# Substitutions in a minibinder against a YlbF family regulator

The target is a YlbF family regulator from Bacillota.

Target sequence: MKPQVLAKELANSIRESQEYLTWQKAKEELDKHEAAKIMLEDFRKKQWELEQTRISGETVPADQEEQFKKLAEIIQYNPYVRDFLIAEMNLNQMIMEIQRIIASALGVEIPEEDESGGEDVGEE

Starting binder sequence: SPSFRAHLEIVVALVRAVADDPDTEPYGVQADARFGVQLLLRLFKVANGDDRRDIREAWRQLVELASQ

Here is the predicted structure of the unmutated complex.
Amino acid sequence: MKPQVLAKELANSIRESQEYLTWQKAKEELDKHEAAKIMLEDFRKKQWELEQTRISGETVPADQEEQFKKLAEIIQYNPYVRDFLIAEMNLNQMIMEIQRIIASALGVEIPEEDESGGEDVGEE
Amino acid sequence: SPSFRAHLEIVVALVRAVADDPDTEPYGVQADARFGVQLLLRLFKVANGDDRRDIREAWRQLVELASQ
């Protein structure tokens, strides 16, 4: 069986998983609440900017990282944002484990998570 | 390294397979791309020279897929 065919079957299995279904439902509930949508959109924009800085080879200043961690904590006072980010963290953990299996088969090591596995909530 | 590049190609290919599936909602493609970006950032922290260049190219492809 070609790897590309197995990749499509894997994608289908992911979409049927409890992690994906919980994530999808949490997104649907969040989308019913305009304040939650705006908070999530603002958070993702800032996250994307920090990620762009890191991939460019630049170091994000420590105070800017701390400010982003505080933002991540504050938006979780909104229960719809909190539920969504928790569900997304769980889904990302499943995706990362799949990627570790693939990487290991190719002789590539994926380093341990430094700040988050898709959520920047001060876990270390 | 050829193995490292092969892994990066698989990361992008999995997101592309989701993006090409007509049953996938647009937000699902964006989420898959962002998960790929998180993986690339982990690799970038420990990568050197040529591997970092390949990671930036994979990043560019994921961003393009997420903006469709």
């Amino acid at each position: 069986m070609k790897p590309q065919v197995l990749a499509k079957e894997l994608a289908n299995s992911i979409r049927e998983s409890q992690e994906y279904l919980t994530w999808q439902k949490a997104k649907e509930e969040l989308d019913k609440h305009e304040a939650a949508k705006i908070m999530l959109e603002d958070f993702r924009k800032k996250q994307w900017e920090l990620e762009q800085t890191r991939i460019s080879g630049e170091t994000v200043p420590a105070d800017q990282e701390e400010q982003f961690k505080k933002l991540a904590e504050i938006i979780q006072y909104n229960p719809y944002v909190r539920d969504f980010l928790i569900a997304e963290m769980n889904l990302n953990q499943m995706i990362m484990e799949i990627q570790r299996i693939i990487a290991s088969a190719l002789g590539v090591e994926i380093p341990e998570e430094d700040e988050s596995g898709g959520e920047d909530v001060g876990e270390e | 390294s050829p193995s490292f590049r092969a892994h990066l190609e698989i990361v992008v290919a999995l997101v592309r397979a989701v993006a090409d599936d007509p049953d996938t909602e647009p937000y699902g493609v964006q989420a898959d791309a962002r998960f790929g970006v998180q993986l690339l950032l982990r690799l970038f922290k420990v990568a050197n020279g040529d591997d970092r260049r390949d990671i930036r190219e994979a990043w560019r492809q994921l961003v393009e897929l997420a903006s469709q």

All structures and outcomes here are computed predictions, and none has been checked by experiment.

## Step 1: Arg42 to Met

With Arg42 to Met, the predicted strength of binding shrinks. Arg42, in the binder's second helix, lies against the target's Met96 and Ile110 and forms a salt bridge with Glu113, although the target's like-charged Arg100 is nearby. Methionine is long but cannot form that bridge. The variant has no reliably placed pose, so its contacts cannot be compared, and the starting design stays.

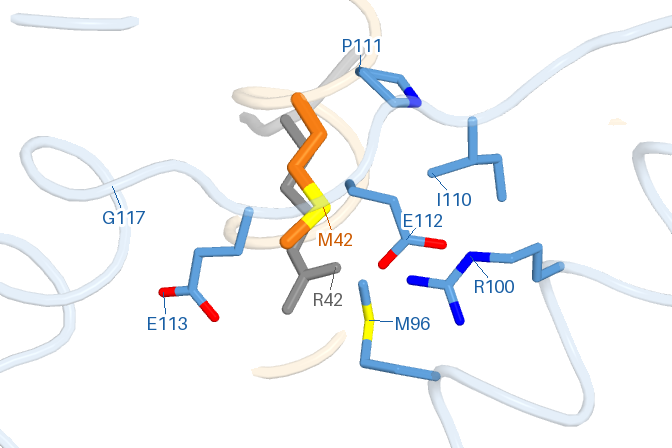
Arg42 to Met near the target's Met96, Arg100, Ile110 and Glu113, with the old side chain gray, the new one orange and target residues blue. These views use one predicted model apiece and draw its polar contacts as dashes; the text counts only contacts that most of the models share.

## Step 2: Ala6 to Gln

Ala6 to Gln seems not to matter for predicted binding. At this position in the binder's first helix, either side chain only grazes the target's Leu106. Glutamine's amide finds no partner, and alanine stays.

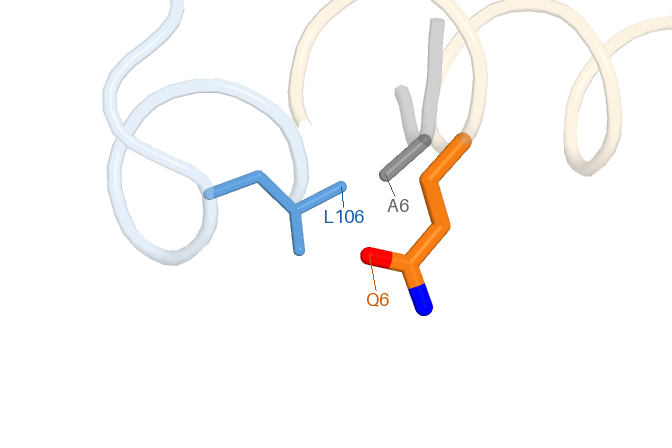
Ala6 to Gln beside the target's Leu106.

## Step 3: Tyr27 to Val

Under Tyr27 to Val, modelled binding is preserved. The tyrosine, in the binder's second helix, rests against the target's Trp23 and Lys27, whereas valine reaches only Lys27. The ring's contact with Trp23 therefore appears dispensable, but with nothing gained, tyrosine is retained.

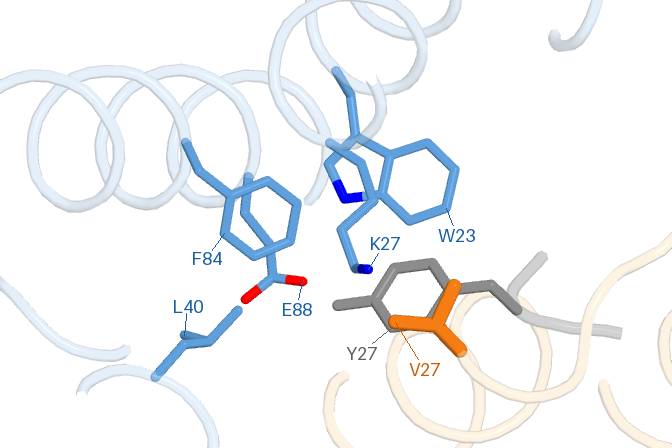
Tyr27 to Val with the target's Trp23 and Lys27.

## Step 4: Phe4 to Leu

Following Phe4 to Leu, the target is expected to be bound better than by the best design so far. Phenylalanine in the binder's first helix packs against Val108 in a target loop, which leucine only brushes. The binder's Ile55 also loses contact with the target's Ile55. These reduced contacts do not explain the gain. Leu4 is carried forward.

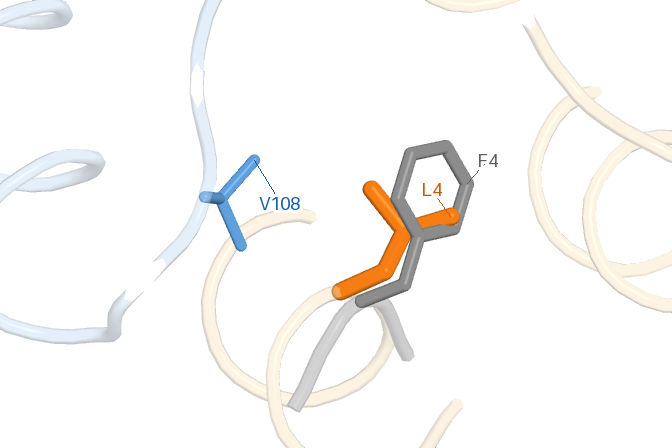
Phe4 to Leu beside the target's Val108.

## Step 5: Arg42 to Gly

The sequence containing Arg42 to Gly is predicted to bind more loosely. Glycine gives up the salt bridge to the target's Glu113 and the packing against Met96 and Ile110, leaving faint contact with Pro111 and Glu115. Those losses probably account for the decline, and glycine's flexibility may also destabilize the helix. Arginine stays.

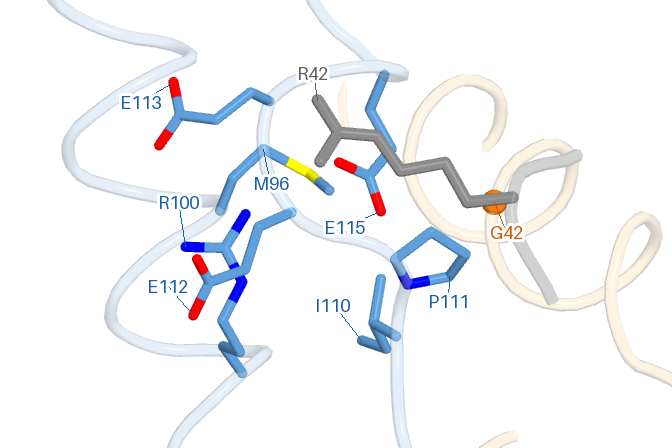
Arg42 to Gly among the target's Met96, Ile110, Pro111, Glu113 and Glu115.

## Step 6: Gly28 to Glu

The Gly28 to Glu variant's computed affinity is far higher than that of the best design so far. Glycine, in the binder's second helix, hardly reaches the target's Trp23. Glutamate lies against that ring, forms a salt bridge with the target's Arg15, and hydrogen bonds to its Tyr20 and Gln24. A carboxylate is both negative and a good hydrogen bond acceptor, which likely suits this cluster of donors. Glu28 is carried forward.

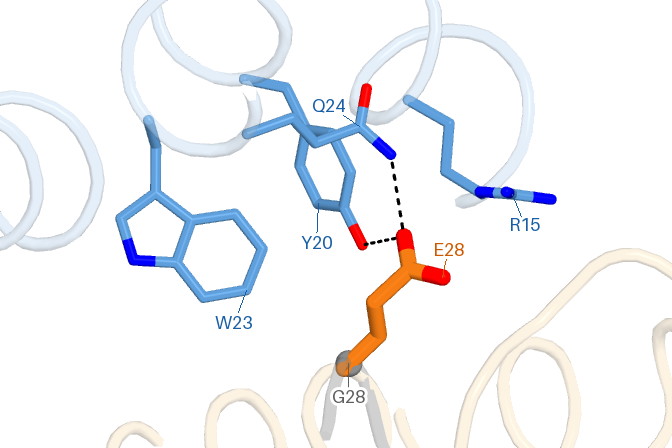
Gly28 to Glu with the target's Arg15, Tyr20, Trp23 and Gln24.

## Step 7: Glu28 to Asp

For the Glu28 to Asp variant, predicted binding strength falls sharply. Aspartate still touches the target's Trp23 but loses the bonds to Arg15, Tyr20 and Gln24. A new contact between the binder's Tyr27 and the target's Phe84 does not compensate. Aspartate has the same charge but is one methylene shorter, so reach appears essential. Glutamate stays.

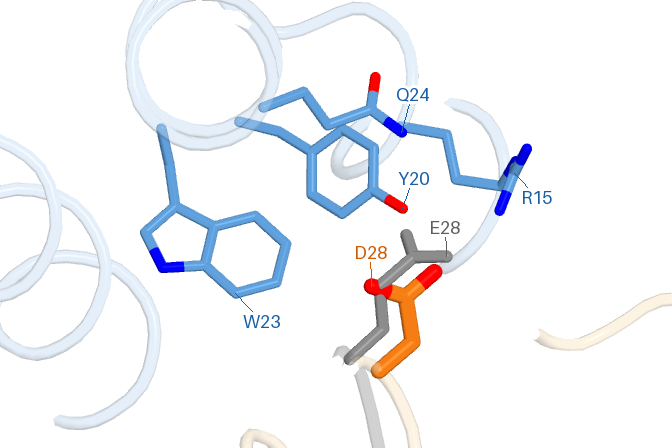
Glu28 to Asp with the target's Arg15, Tyr20, Trp23 and Gln24.

## Step 8: Val11 to Phe

Val11 to Phe seems to hurt modelled binding badly. Valine, in the binder's first helix, just skims the target's Gln99, while phenylalanine presses against it. Meanwhile, the binder's His7 loses contact with the target's Ile110, and the binder's Ile10 with the target's Ile102. The bulky ring may wedge the helix away, gaining its own contact at its neighbors' expense. Valine stays.

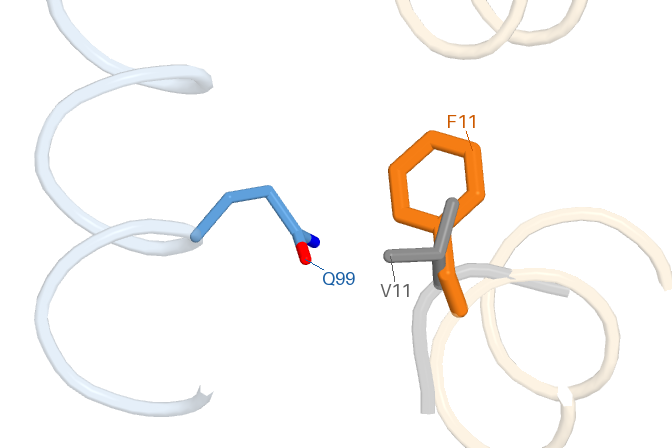
Val11 to Phe beside the target's Gln99.

## Step 9: Arg42 to Pro

Under Arg42 to Pro, predicted binding is impaired. Of arginine's target partners, Met96, Ile110, Pro111 and Glu113, proline keeps only Pro111. The binder's His7 and Leu41 also part from the target's Ile110 and Glu51, respectively. Proline lacks a backbone amide hydrogen and may distort the helix, but the declines with methionine and glycine suggest that losing arginine is itself costly. Arg42 is retained.

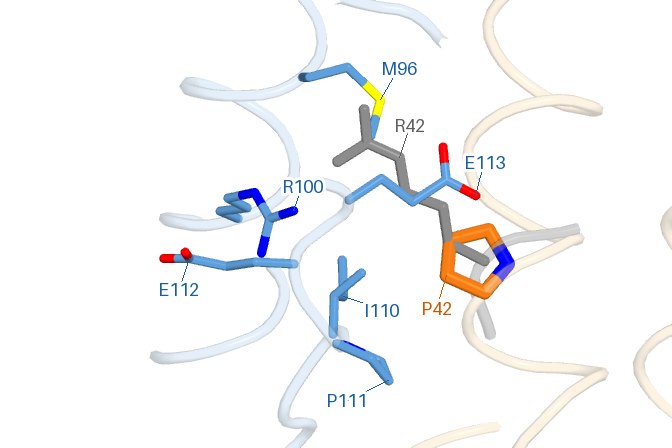
Arg42 to Pro among the target's Met96, Ile110, Pro111 and Glu113.

## Step 10: His7 to Thr

Following His7 to Thr, the target is expected to be bound less well than by the best design so far. From the binder's first helix, histidine hydrogen bonds to the target's Gln99 and nestles against Ala103, Leu106 and Ile110. Threonine keeps only Ala103, probably because it is too short to span the patch. The binder's Arg34 gains contact with the target's Trp48 without making up the difference, so histidine stays.

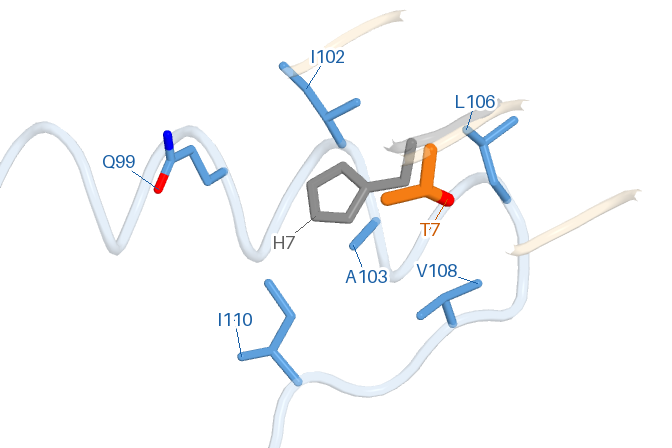
His7 to Thr with the target's Gln99, Ala103, Leu106 and Ile110.

## Step 11: Phe35 to Ile

The sequence containing Phe35 to Ile is computed to hold the target more loosely. Phenylalanine, in the binder's second helix, covers Glu88, Leu91, Asn92 and Ile95 along a target helix. Isoleucine reaches only Asn92 and Ile95. Both side chains are hydrophobic, so the ring's breadth seems to matter. Phenylalanine stays.

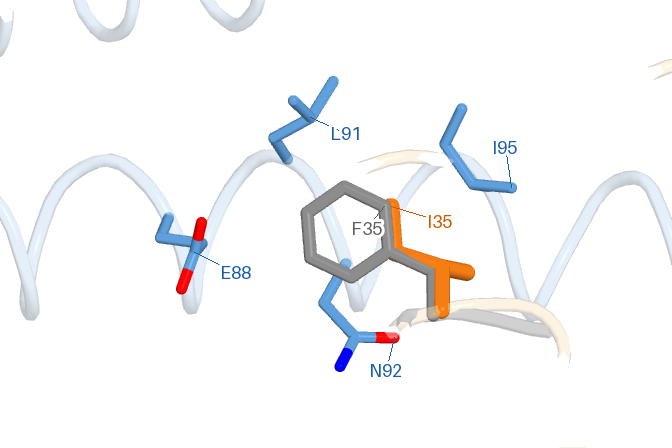
Phe35 to Ile against the target's Glu88, Leu91, Asn92 and Ile95.

## Step 12: Ala31 to Ile

The Ala31 to Ile variant's predicted affinity is lower than that of the best design so far. Alanine, in the binder's second helix, sits against the target's Trp23. Isoleucine keeps this contact and also meets the target's Glu88. A branched, nonpolar group may crowd that charged residue, though the contacts do not settle the cause. Alanine stays.

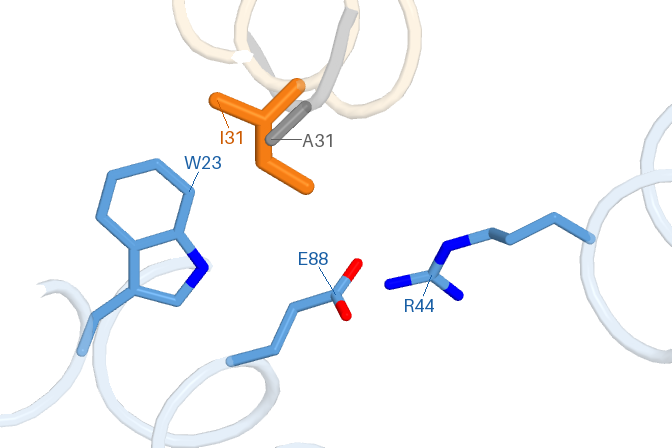
Ala31 to Ile near the target's Trp23, Arg44 and Glu88.

## Step 13: Ala13 to Phe

With Ala13 to Phe, the modelled strength of binding holds about level. Alanine, in the binder's first helix, makes no lasting contact with the target, whereas phenylalanine reaches the target's Gln4 and Ala7. The added contact appears to be worth little, and the substitution is not kept.

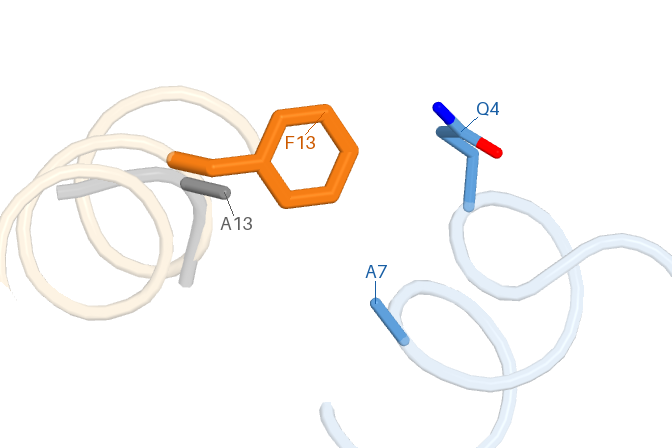
Ala13 to Phe near the target's Gln4 and Ala7.

## Step 14: Ala13 to Asn

Ala13 to Asn seems to make no difference to predicted binding. Like alanine, asparagine has no consistent partner on the target. Small, aromatic and polar side chains all fare similarly here, which suggests a tolerant position. Alanine remains.

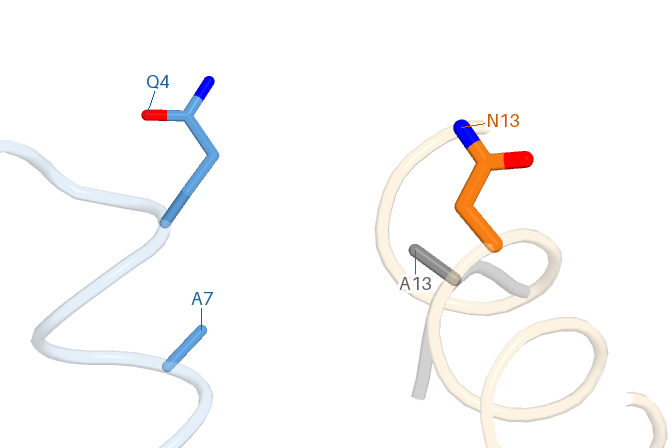
Ala13 to Asn near the target's Gln4 and Ala7.

## Step 15: Val37 to Arg

Under Val37 to Arg, computed binding is greatly improved. Valine, in the binder's second helix, touches the target's Trp48 and Glu51 but offers nothing to the glutamate's charge. Arginine keeps the packing against Trp48 and forms a salt bridge with Glu51, the likely source of the gain. In the binder's third helix, Arg56 gains packing against the target's Ile55, while Trp59 loses the target's Gln52. Arg37 is carried forward.

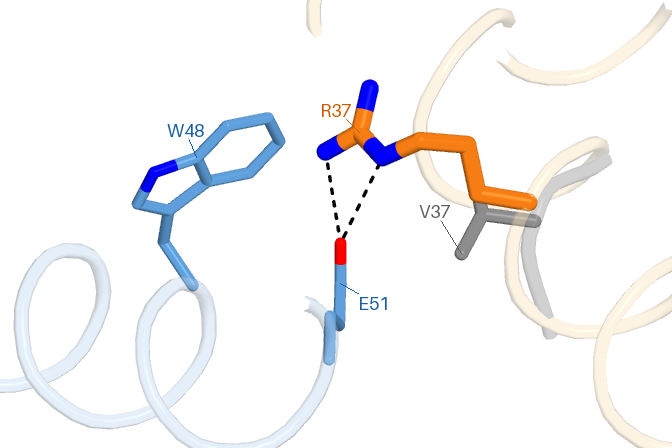
Val37 to Arg with the target's Trp48 and Glu51.

## Step 16: Ser3 to Pro

Following Ser3 to Pro, the target is expected to be bound about as well as by the best design so far. Serine, early in the binder's first helix, hydrogen bonds to the backbone of the target's Leu106. Proline only brushes Leu106 and Val108. The bond may contribute little, and proline is often tolerated at the start of a helix. Serine stays.

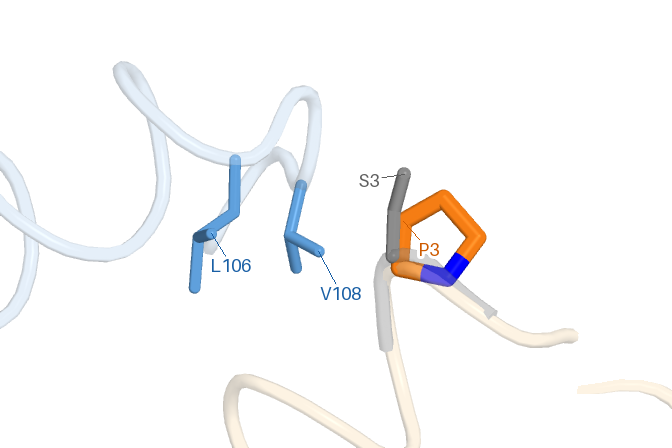
Ser3 to Pro beside the target's Leu106 and Val108.

## The final design

The best design overall combines Phe4 to Leu, Gly28 to Glu and Val37 to Arg. It is predicted to bind far better than the start, with a confidently modelled interface.

Final binder sequence: SPSLRAHLEIVVALVRAVADDPDTEPYEVQADARFGRQLLLRLFKVANGDDRRDIREAWRQLVELASQ

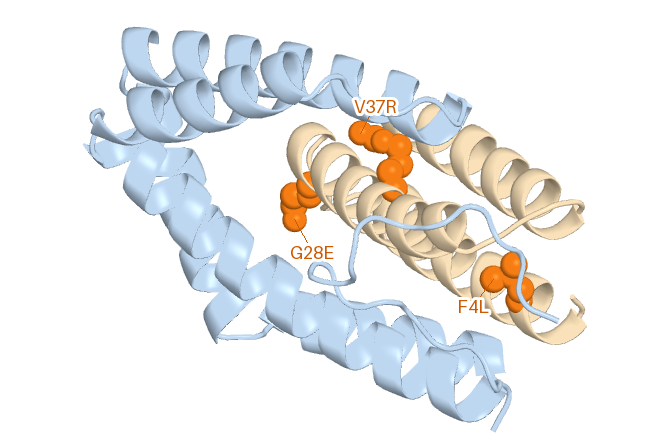
The whole final complex, with the target pale blue, the binder pale orange and the side chains that differ from the start as orange spheres.

## What this target wants from a binder

The predictions favor long, charged side chains on the binder's second helix that both pack and reach an opposite charge: Glu28 for the target's Arg15 and nearby donors, Arg37 for its Glu51, and Arg42 for its Glu113. They also favor a broad aromatic ring at binder position 35, histidine's mix of packing and hydrogen bonding at 7 and, for unclear reasons, leucine over phenylalanine at 4. The binder's Leu39, Leu41, Phe44 and Trp59 add further packing, and its Asp21 and Arg34 add salt bridges, though no step tests them.

The predictions disfavor shortening the binder's Glu28, replacing Arg42 with an uncharged residue, shrinking His7 or Phe35, and adding bulk at positions 11 or 31. Binder positions 3, 6, 13 and 27 tolerate the substitutions tried, with no clear predicted benefit.